# Mutating an antibody Fv against bacterial ribosomal protein uL5

Target, large ribosomal subunit protein uL5: MSSLLEQYRKKIVPAMQKAFDIENVMAVPRVEKVVINVGIGKVAKDEKFLEKAQKDLALLSGQKAVFRTAKQSISGFKTRQGMRIGLVVTLRGKRMYDFIDRLIHVALPRSKDFRGIDSKNFDSSGNLNLGIKEHSIFPEITYESLKDIFGLEVTVVTTAKNRERGIELLKLMGFPIKKDK

Starting Fv, numbered sequentially along each chain: VH: DVQLQESGPSLVKPSQTLSLTCSVTGDKITYSYWSWIRKFPGNRLEYMGYVNSSGSSTYNPSLKSRISITRDTSKNQYYLDLNSVTTEDTATYYCANDDLDYWGQGTLVTVSA VL: DIVLTQSPATLSVTPGNSVSLSCRASQSVYDDLHWYQQKSHESPRLLIKFTTERASGIPSRFSGSGSGTDFTLSINSVETEDFGMYFCQQEEDDPSTFGGGTKLEIK

Predicted complex (target, then binder):
């Protein structure tokens, strides 16, 4: 059982109902999924790097990453159709809650440059897009060379439908969101 | 292609510990979550618990005092121990990855004197 | 515990016809509802995850719908290989629970 899920049900749902005058529990915003994305265009042919990157993503997320491929050639970026351009992991359910918990309480506190999440990182639908410069902020990750370190783009997809509700949901979940203004 | 196979005794006496092994081939267990599920006579399925990619386990609360799920990454195996069994624990036991898209064949364990 | 009630308990169908299998939860499970097929002497097989997402290798004639407490597995143009047991499962609340199953059999 994830303690974050229990906190959502027992504490966050009632707080969201009060904050936004939501009568129906079914209408309370929740996190739907977490998408972890790694761009690999410049290293797409480095099989050793890609093998390590896939293992690291599986270790920090608990799920195997899949390759994303280009749908058409993009001449300005030297990208060809069918070329592997990214690694993606989509987390739902227990893996999602486990990952969020580690991100908030372990990984982000280990980041030297992290100053909190800006409210502008939320889109108009209430989803959070967070860039992590070095995946090594997760303690499960070991490396022998700094060249093995890569960045992550973490997207927290919510059912909030607007920015204000998305921000409040994730703030109540413990995401370190900066004060506005 | 990932394959899972349960092994262990088919008959266990009441009050003893039921111990099963899941052997995984085709992938390393280190990087994923791994589950045990059982099916009772009468087609009732029960999710028993899982071990995550860091080696930590989570259990069905109804079994929490009796169940242990562990793994050995050097052998690529994970294990179920169920203590103090009764005839009510007679079931077919399955190992599976936690997405439940790869399952073992299942092994019937009968608990009787 | 969240109780999942599947209906009907048995569904007889002629191959080529379409069917719908129901799963009703005792409280909301949002979209955290999954469907499995189990044929005689086989292990369960994941069909649908998160209400609507077909698992790898599952034919497009299988589809899922619903939300909250009411969920449906639809099989368009049933084939002879589709006969067997079908189970729903929720992972919204601990412990995860399964429905009692629907048997799909040849008419």
């Amino acid at each position: 059982m994830s303690s974050l899920l229990e906190q959502y049900r027992k504490k966050i749902v009632p707080a969201m109902q009060k904050a936004f005058d939501i009568e129906n529990v079914m209408a309370v915003p929740r996190v739907e999924k977490v998408v972890i994305n790694v761009g690999i265009g410049k290293v797409a042919k480095d099989e050793k790097f890609l093998e390590k990157a896939q293992k690291d993503l599986a270790l920090l997320s608990g799920q195997k990453a899949v390759f994303r491929t280009a749908k058409q050639s993009i001449s300005g970026f030297k990208t060809r159709q069918g070329m592997r351009i990214g690694l993606v992991v989509t987390l739902r359910g227990k893996r999602m809650y486990d990952f969020i918990d580690r991100l908030i309480h372990v990984a982000l506190p280990r980041s030297k440059d992290f100053r909190g999440i800006d409210s502008k990182n939320f889109d108009s639908s209430g989803n959070l897009n967070l860039g992590i410069k070095e995946h090594s902020i997760f303690p499960e990750i070991t490396y022998e060379s700094l060249k093995d370190i890569f960045g992550l783009e973490v997207t927290v997809v919510t059912t909030a439908k607007n920015r204000e509700r998305g921000i409040e949901l994730l703030k109540l979940m413990g995401f370190p969101i900066k004060k506005d203004k | 292609d990932v394959q899972l196979q349960e092994s262990g005794p088919s008959l266990v006496k009441p009050s003893q510990t039921l111990s099963l092994t899941c052997s995984v081939t085709g992938d390393k267990i280190t990087y994923s979550y791994w589950s045990w599920i059982r099916k009772f006579p009468g087609n009732r399925l029960e999710y028993m618990g899982y071990v995550n990619s860091s080696g930590s386990s989570t259990y069905n609360p109804s079994l929490k005092s009796r169940i242990s799920i562990t793994r050995d990454t050097s052998k690529n195996q994970y294990y179920l121990d169920l203590n103090s069994v009764t005839t009510e624990d007679t079931a077919t036991y399955y190992c599976a990855n936690d997405d439940l898209d790869y399952w073992g064949q299942g092994t019937l364990v009968t608990v009787s004197a | 515990d969240i109780v999942l009630t599947q209906s009907p308990a048995t569904l007889s169908v002629t191959p080529g016809n379409s069917v719908s299998l129901s799963c009703r939860a005792s409280q909301s499970v949002y979209d955290d509802l999954h469907w499995y097929q189990q044929k005689s002497h086989e292990s369960p097989r994941l069909l649908i995850k998160f209400t609507t997402e077909r698992a790898s290798g599952i034919p497009s004639r299988f589809s899922g719908s619903g939300s909250g407490t009411d969920f449906t597995l639809s099989i368009n143009s049933v084939e002879t290989e589709d006969f067997g047991m079908y189970f729903c499962q929720q992972e919204e609340d601990d412990p995860s629970t399964f429905g009692g199953g629907t048997k799909l059999e040849i008419k």

The structures and binding effects here are a model's predictions, presumably reasonable but not measured.

## Light-chain D31P

Light-chain Asp31, in CDR-L1, forms salt bridges with the target's Arg30 and Arg92, though it also lies near target Glu32. Predicted affinity decreases with proline, and the starting design remains the template. No reliable pose emerges. Proline removes the charge and constrains the backbone, and either could matter.

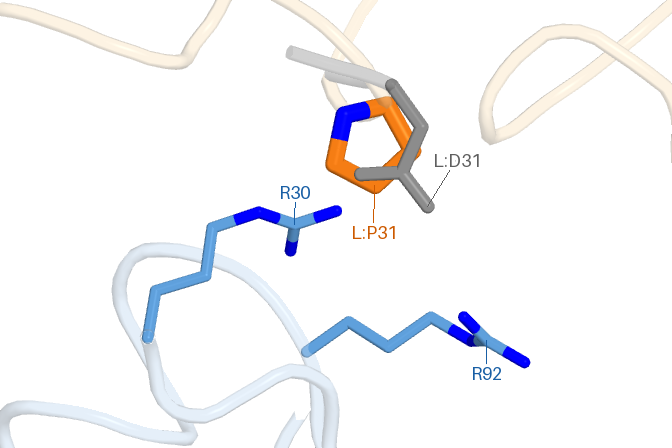
Light-chain D31P near target Arg30 and Arg92, with the old side chain gray, the new one orange and target residues blue. Each close-up shows one of several predicted models, with close polar atoms joined by dashes; the text counts only contacts that most of the models share.

## Heavy-chain S32D/Y33F

In CDR-H1, Ser32 grazes the target's Gly62 and Arg95. Tyr33 packs against target Gly62, Lys94 and Arg95 and hydrogen-bonds to target Asp98. This candidate scores below the template, and its placement is uncertain. Phenylalanine cannot make that hydrogen bond, but the added aspartate may also be responsible.

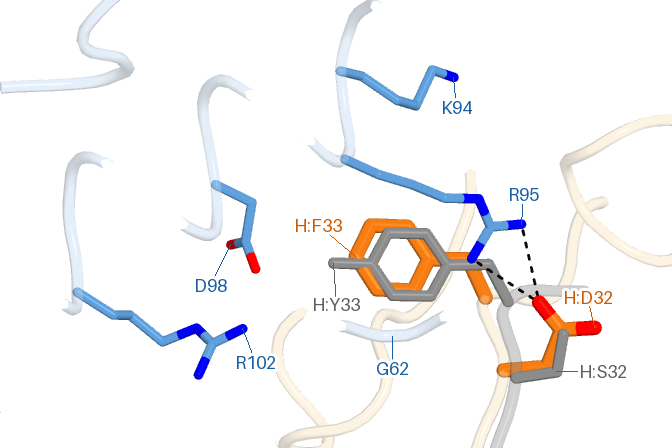
Heavy-chain S32D/Y33F with target Gly62, Lys94, Arg95, Asp98 and Arg102.

## Heavy-chain Y50L

Tyr50, in CDR-H2, rests against the target's Lys94. Leucine decreases predicted affinity and leaves the pose unresolved. A flat ring probably supports the lysine's long side chain better than a shorter, branched group does.

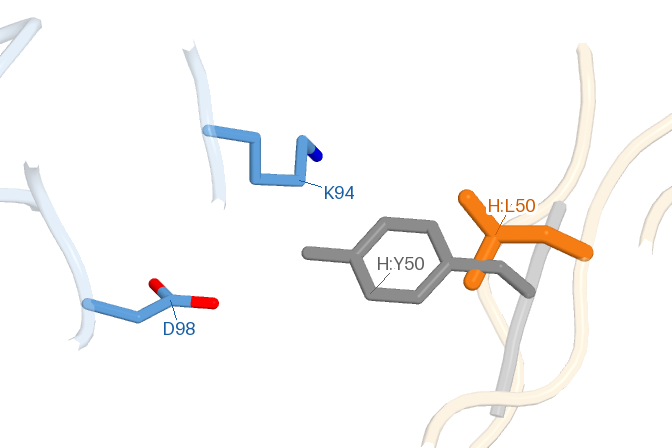
Heavy-chain Y50L beside target Lys94 and Asp98.

## Light-chain D32L

Light-chain Asp32, in CDR-L1, only brushes the target's Gly93. With leucine, predicted affinity increases sharply, and this candidate becomes the template.

Leu32 makes just light contact with target Arg92 and Gly93, while heavy-chain Ser32 gains a hydrogen bond to target Arg95. These modest changes hardly explain so large a gain. Possibly the aspartate was costly to shield from water without a salt-bridge partner.

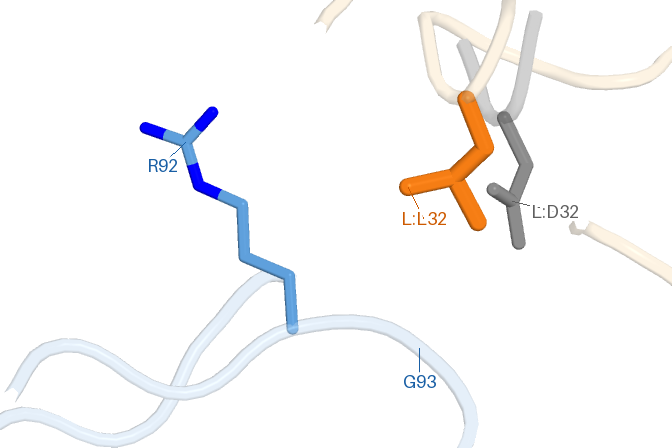
Light-chain D32L beside target Arg92 and Gly93.

## Heavy-chain Y33V

In the new template, Tyr33 packs against the target's Gly62, Lys94, Arg95 and Asp98, still hydrogen-bonding to the aspartate. The valine candidate scores far below it. No dependable pose is found, plausibly because valine has neither the ring's surface nor the hydroxyl.

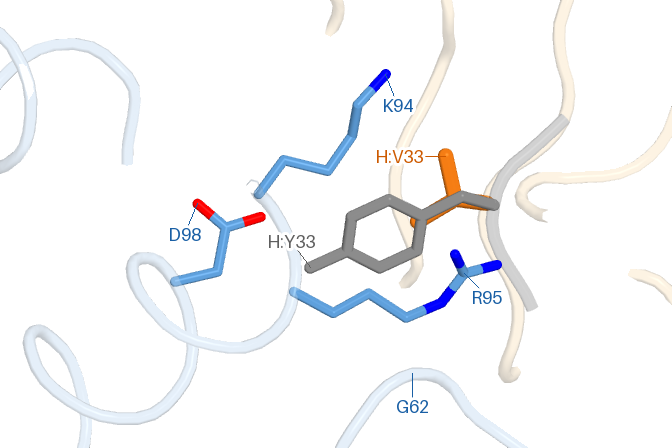
Heavy-chain Y33V laid onto the template's pose, with target Gly62, Lys94, Arg95 and Asp98.

## Heavy-chain S53L with light-chain L32F

Heavy-chain Ser53, in CDR-H2, skims the target's Leu59 and Gly62, and light-chain Leu32 skims target Arg92 and Gly93. Together, the mutations decrease predicted affinity. Leu53 now packs against target Ser61 and Gly62, while Phe32 grazes target Arg30 and Gly93. Either larger side chain might fit awkwardly, but their effects cannot be separated.

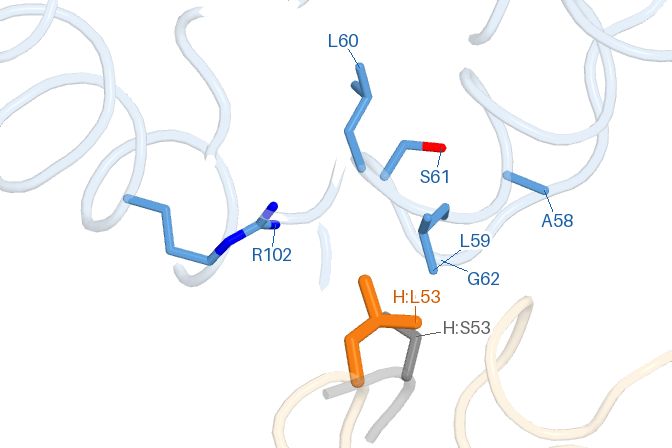
Heavy-chain S53L near target Leu59, Ser61 and Gly62.

## Heavy-chain Y33R

Here arginine replaces the tyrosine that lies against the target's Gly62, Lys94, Arg95 and Asp98. Predicted affinity decreases steeply, with no trustworthy pose. Arginine could in principle pair with the aspartate, but it likely loses the ring's fit while bringing positive charge close to the lysine and arginine.

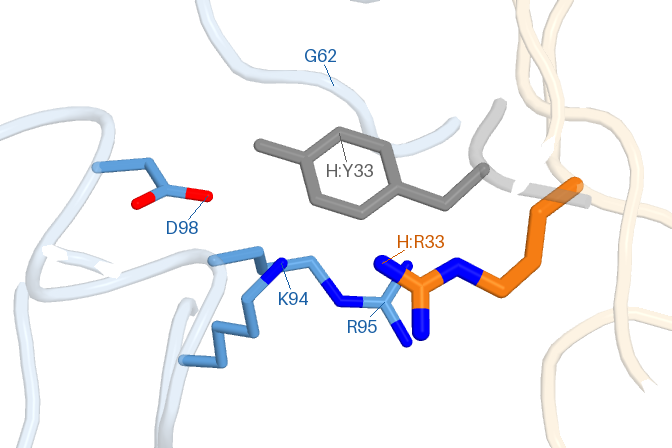
Heavy-chain Y33R among target Gly62, Lys94, Arg95 and Asp98.

## Heavy-chain T30I

Thr30, in CDR-H1, makes marginal contact with the target's Leu59. Isoleucine scores above the template and is carried forward. It packs against that helical leucine, probably because it keeps threonine's branched shape while offering more nonpolar surface.

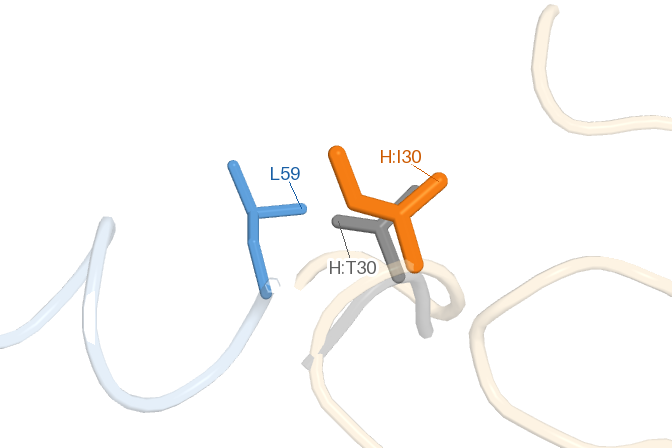
Heavy-chain T30I beside target Leu59.

## Heavy-chain Y33H with light-chain F50P

Heavy-chain Tyr33 holds its hydrogen bond to target Asp98 and its packing around target Lys94 and Arg95. Light-chain Phe50, in CDR-L2, lies against target Arg92. The candidate scores far below the template and cannot be placed reliably. Histidine has less reach than tyrosine, and proline removes an aromatic partner for the arginine, so both may contribute.

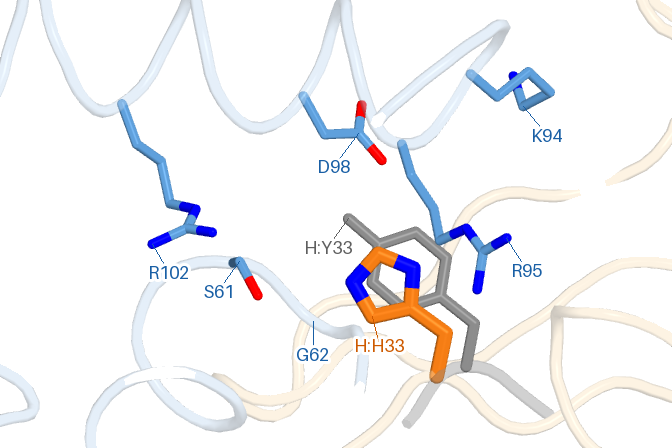
Heavy-chain Y33H near target Gly62, Lys94, Arg95 and Asp98.

## Light-chain T52Q

Thr52, in CDR-L2, has no consistent contact with the target. Predicted affinity is essentially unchanged, so the template stays. Glutamine finds no partner either, suggesting that this position lies outside the interface.

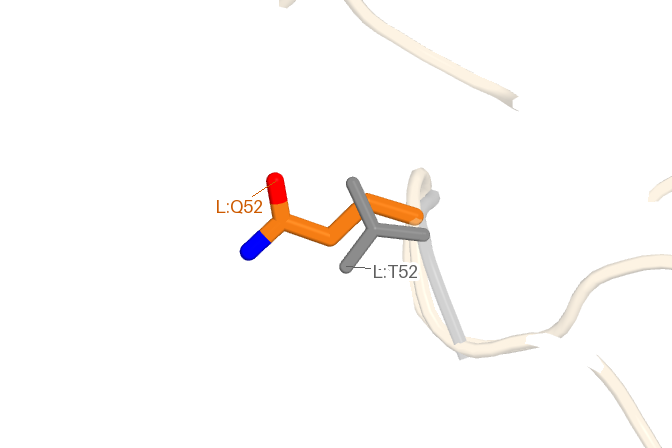
Light-chain T52Q, with no target residue close enough to draw.

## Heavy-chain Y31W

Tyr31, in CDR-H1, lies along a target helix at Lys55, Ala58 and Leu59. Tryptophan scores below the template. It packs against the same residues, and light-chain Asp94 gains packing with target Met1, so the contacts do not explain the decrease. The larger ring may simply fit less comfortably.

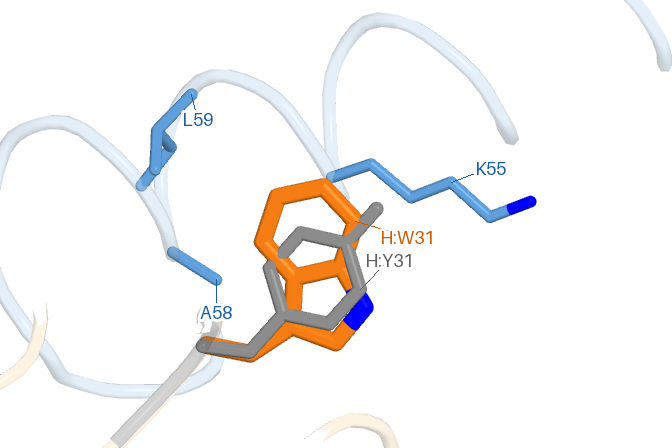
Heavy-chain Y31W against target Lys55, Ala58 and Leu59.

## Heavy-chain S54G

Ser54, in CDR-H2, lightly touches the target's Arg102 and Glu140. The glycine candidate scores about level with the template and is not kept. Those glancing contacts disappear, so they probably contribute little.

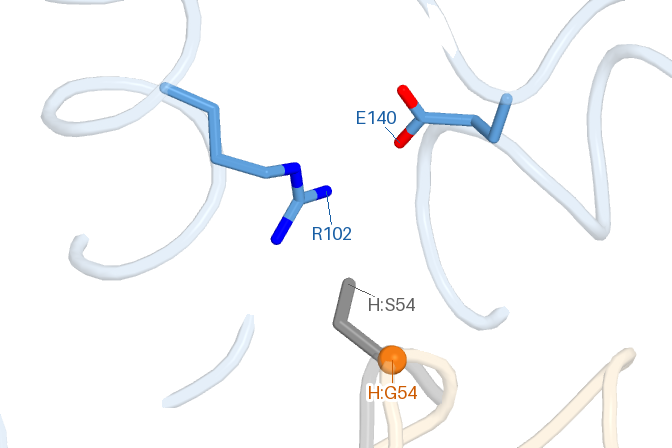
Heavy-chain S54G near target Arg102 and Glu140.

## Heavy-chain N52M

Asn52, in CDR-H2, only grazes the target's Asp98. Methionine brings a large decrease in predicted affinity.

Met52 still grazes that aspartate, but heavy-chain Ser32 loses its hydrogen bond to target Arg95, and heavy-chain Tyr33 stops packing against target Lys94 and Asp98. The longer side chain seems to disturb CDR-H1, showing how a residue with little direct contact can matter through its neighbors.

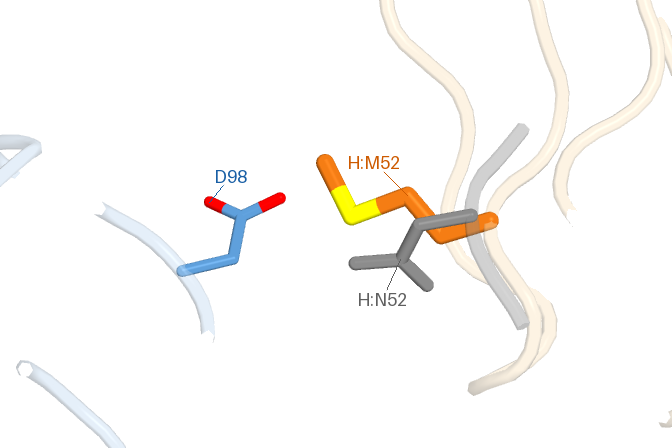
Heavy-chain N52M beside target Asp98.

## Heavy-chain S32N with light-chain D94H

Heavy-chain Ser32 hydrogen-bonds to the target's Arg95, while light-chain Asp94, in CDR-L3, brushes target Ser2. Predicted affinity increases, and both mutations enter the template. Asn32 keeps the hydrogen bond, and His94 packs against target Met1. The amide may suit the arginine better, or the ring may add useful packing; neither mutation is tested alone.

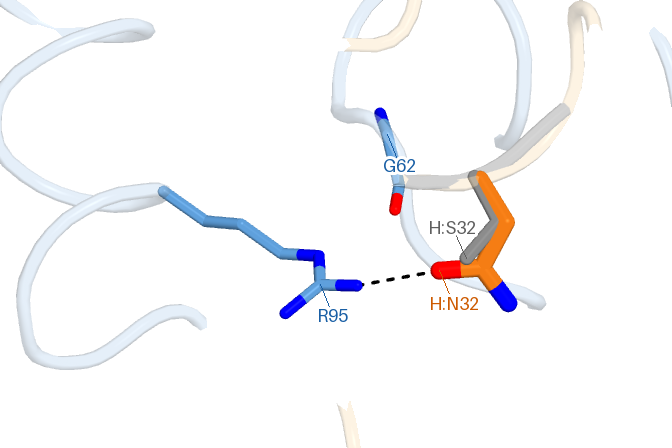
Heavy-chain S32N near target Gly62 and Arg95.

## Light-chain D93N

Asp93, in CDR-L3, packs against the target's Arg9 and forms a salt bridge with it. Asparagine leaves predicted affinity about the same and is not adopted. Only slight contact with the arginine remains. The bridge appears dispensable, perhaps because light-chain Glu92 also pairs with Arg9 in the template.

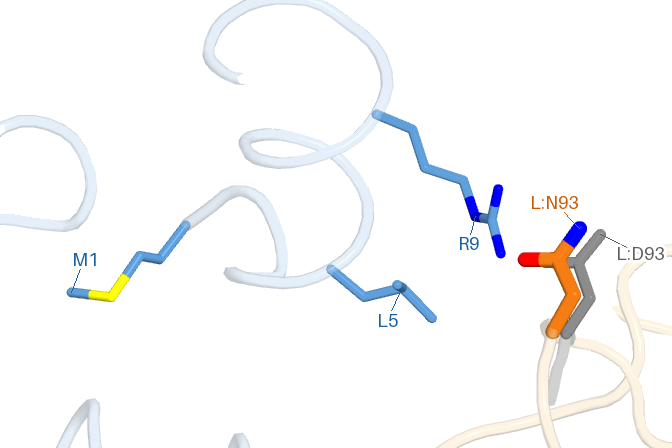
Light-chain D93N near target Met1, Leu5 and Arg9.

## Heavy-chain Y50R/D99N

Tyr50 supports the target's Lys94, and Asp99, in CDR-H3, forms a salt bridge with target Arg95. This pair scores far below the template, without a credible pose. Adding a positive charge and removing a negative one likely both work against this basic patch, and the tyrosine ring is lost too. Each mutation's share is unknown.

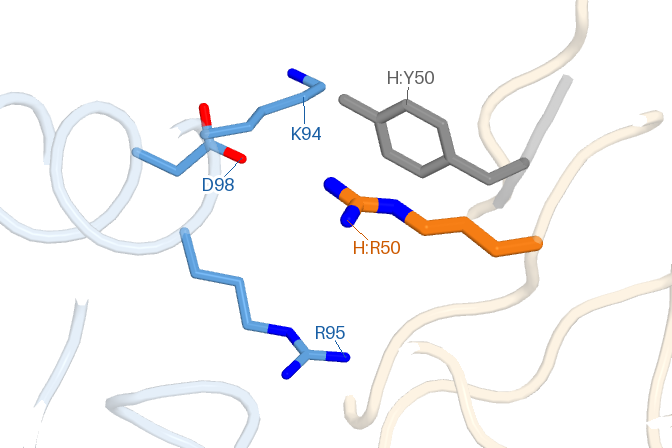
Heavy-chain Y50R near target Lys94, Arg95 and Asp98.

## Light-chain Y30G

Light-chain Tyr30, in CDR-L1, packs against the target's Met26 and Arg30. Predicted affinity holds roughly steady with glycine, and the template is retained. Gly30 merely skims the arginine, and light-chain His94 loses its packing with target Met1. These contacts may be worth little, though the model does not reveal why.

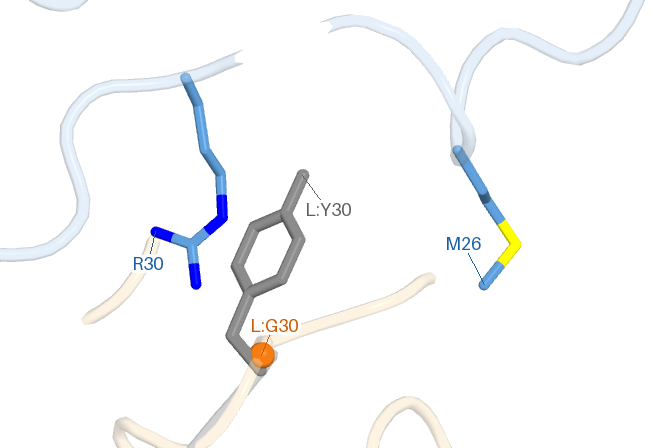
Light-chain Y30G near target Met26 and Arg30.

## The resulting design

The best design combines heavy-chain T30I/S32N with light-chain D32L/D94H. It scores far above the start and has a confidently predicted interface, in which light-chain Leu32 now packs against target Arg92.

Final sequence: VH: DVQLQESGPSLVKPSQTLSLTCSVTGDKIIYNYWSWIRKFPGNRLEYMGYVNSSGSSTYNPSLKSRISITRDTSKNQYYLDLNSVTTEDTATYYCANDDLDYWGQGTLVTVSA VL: DIVLTQSPATLSVTPGNSVSLSCRASQSVYDLLHWYQQKSHESPRLLIKFTTERASGIPSRFSGSGSGTDFTLSINSVETEDFGMYFCQQEEDHPSTFGGGTKLEIK

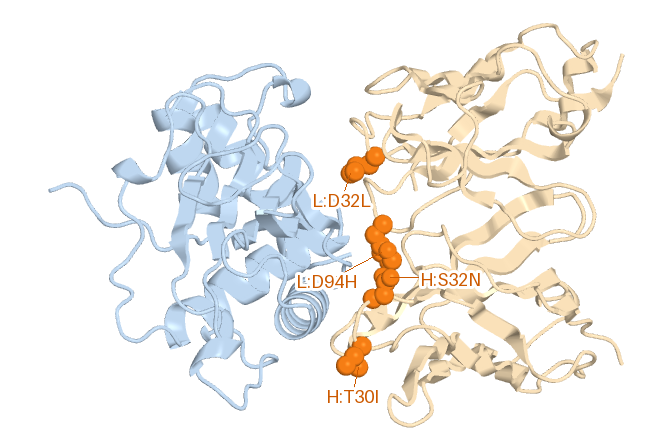
The final complex, with the target pale blue, the binder pale orange and the side chains that differ from the start as orange spheres.

## What uL5 wants from a binder

The predictions favor an interface centered on the target's Lys94, Arg95 and Asp98. Heavy-chain Tyr33 supplies a ring and a hydrogen bond there, and every candidate replacing it scores lower. Around it, the favored arrangement has heavy-chain Tyr50 against the lysine, heavy-chain Asp98 and Asp99 balancing the positive charges, and a small polar residue at heavy-chain 32 bonding to Arg95. Heavy-chain Asn52 appears to support this cluster.

At the helix bearing target Leu59, the model prefers nonpolar packing of moderate size, from heavy-chain Ile30 and Tyr31. Near target Arg92, it favors keeping light-chain Asp31 and Phe50, with leucine rather than aspartate at light-chain 32. A basic target surface evidently does not reward an acid at every position.

Heavy-chain 54 and light-chain 30, 52 and 93 tolerate the mutations tried. The predictions argue against removing the central tyrosines, placing arginine beside the basic patch, putting proline at light-chain 31, or adding bulk at heavy-chain 31 or 52.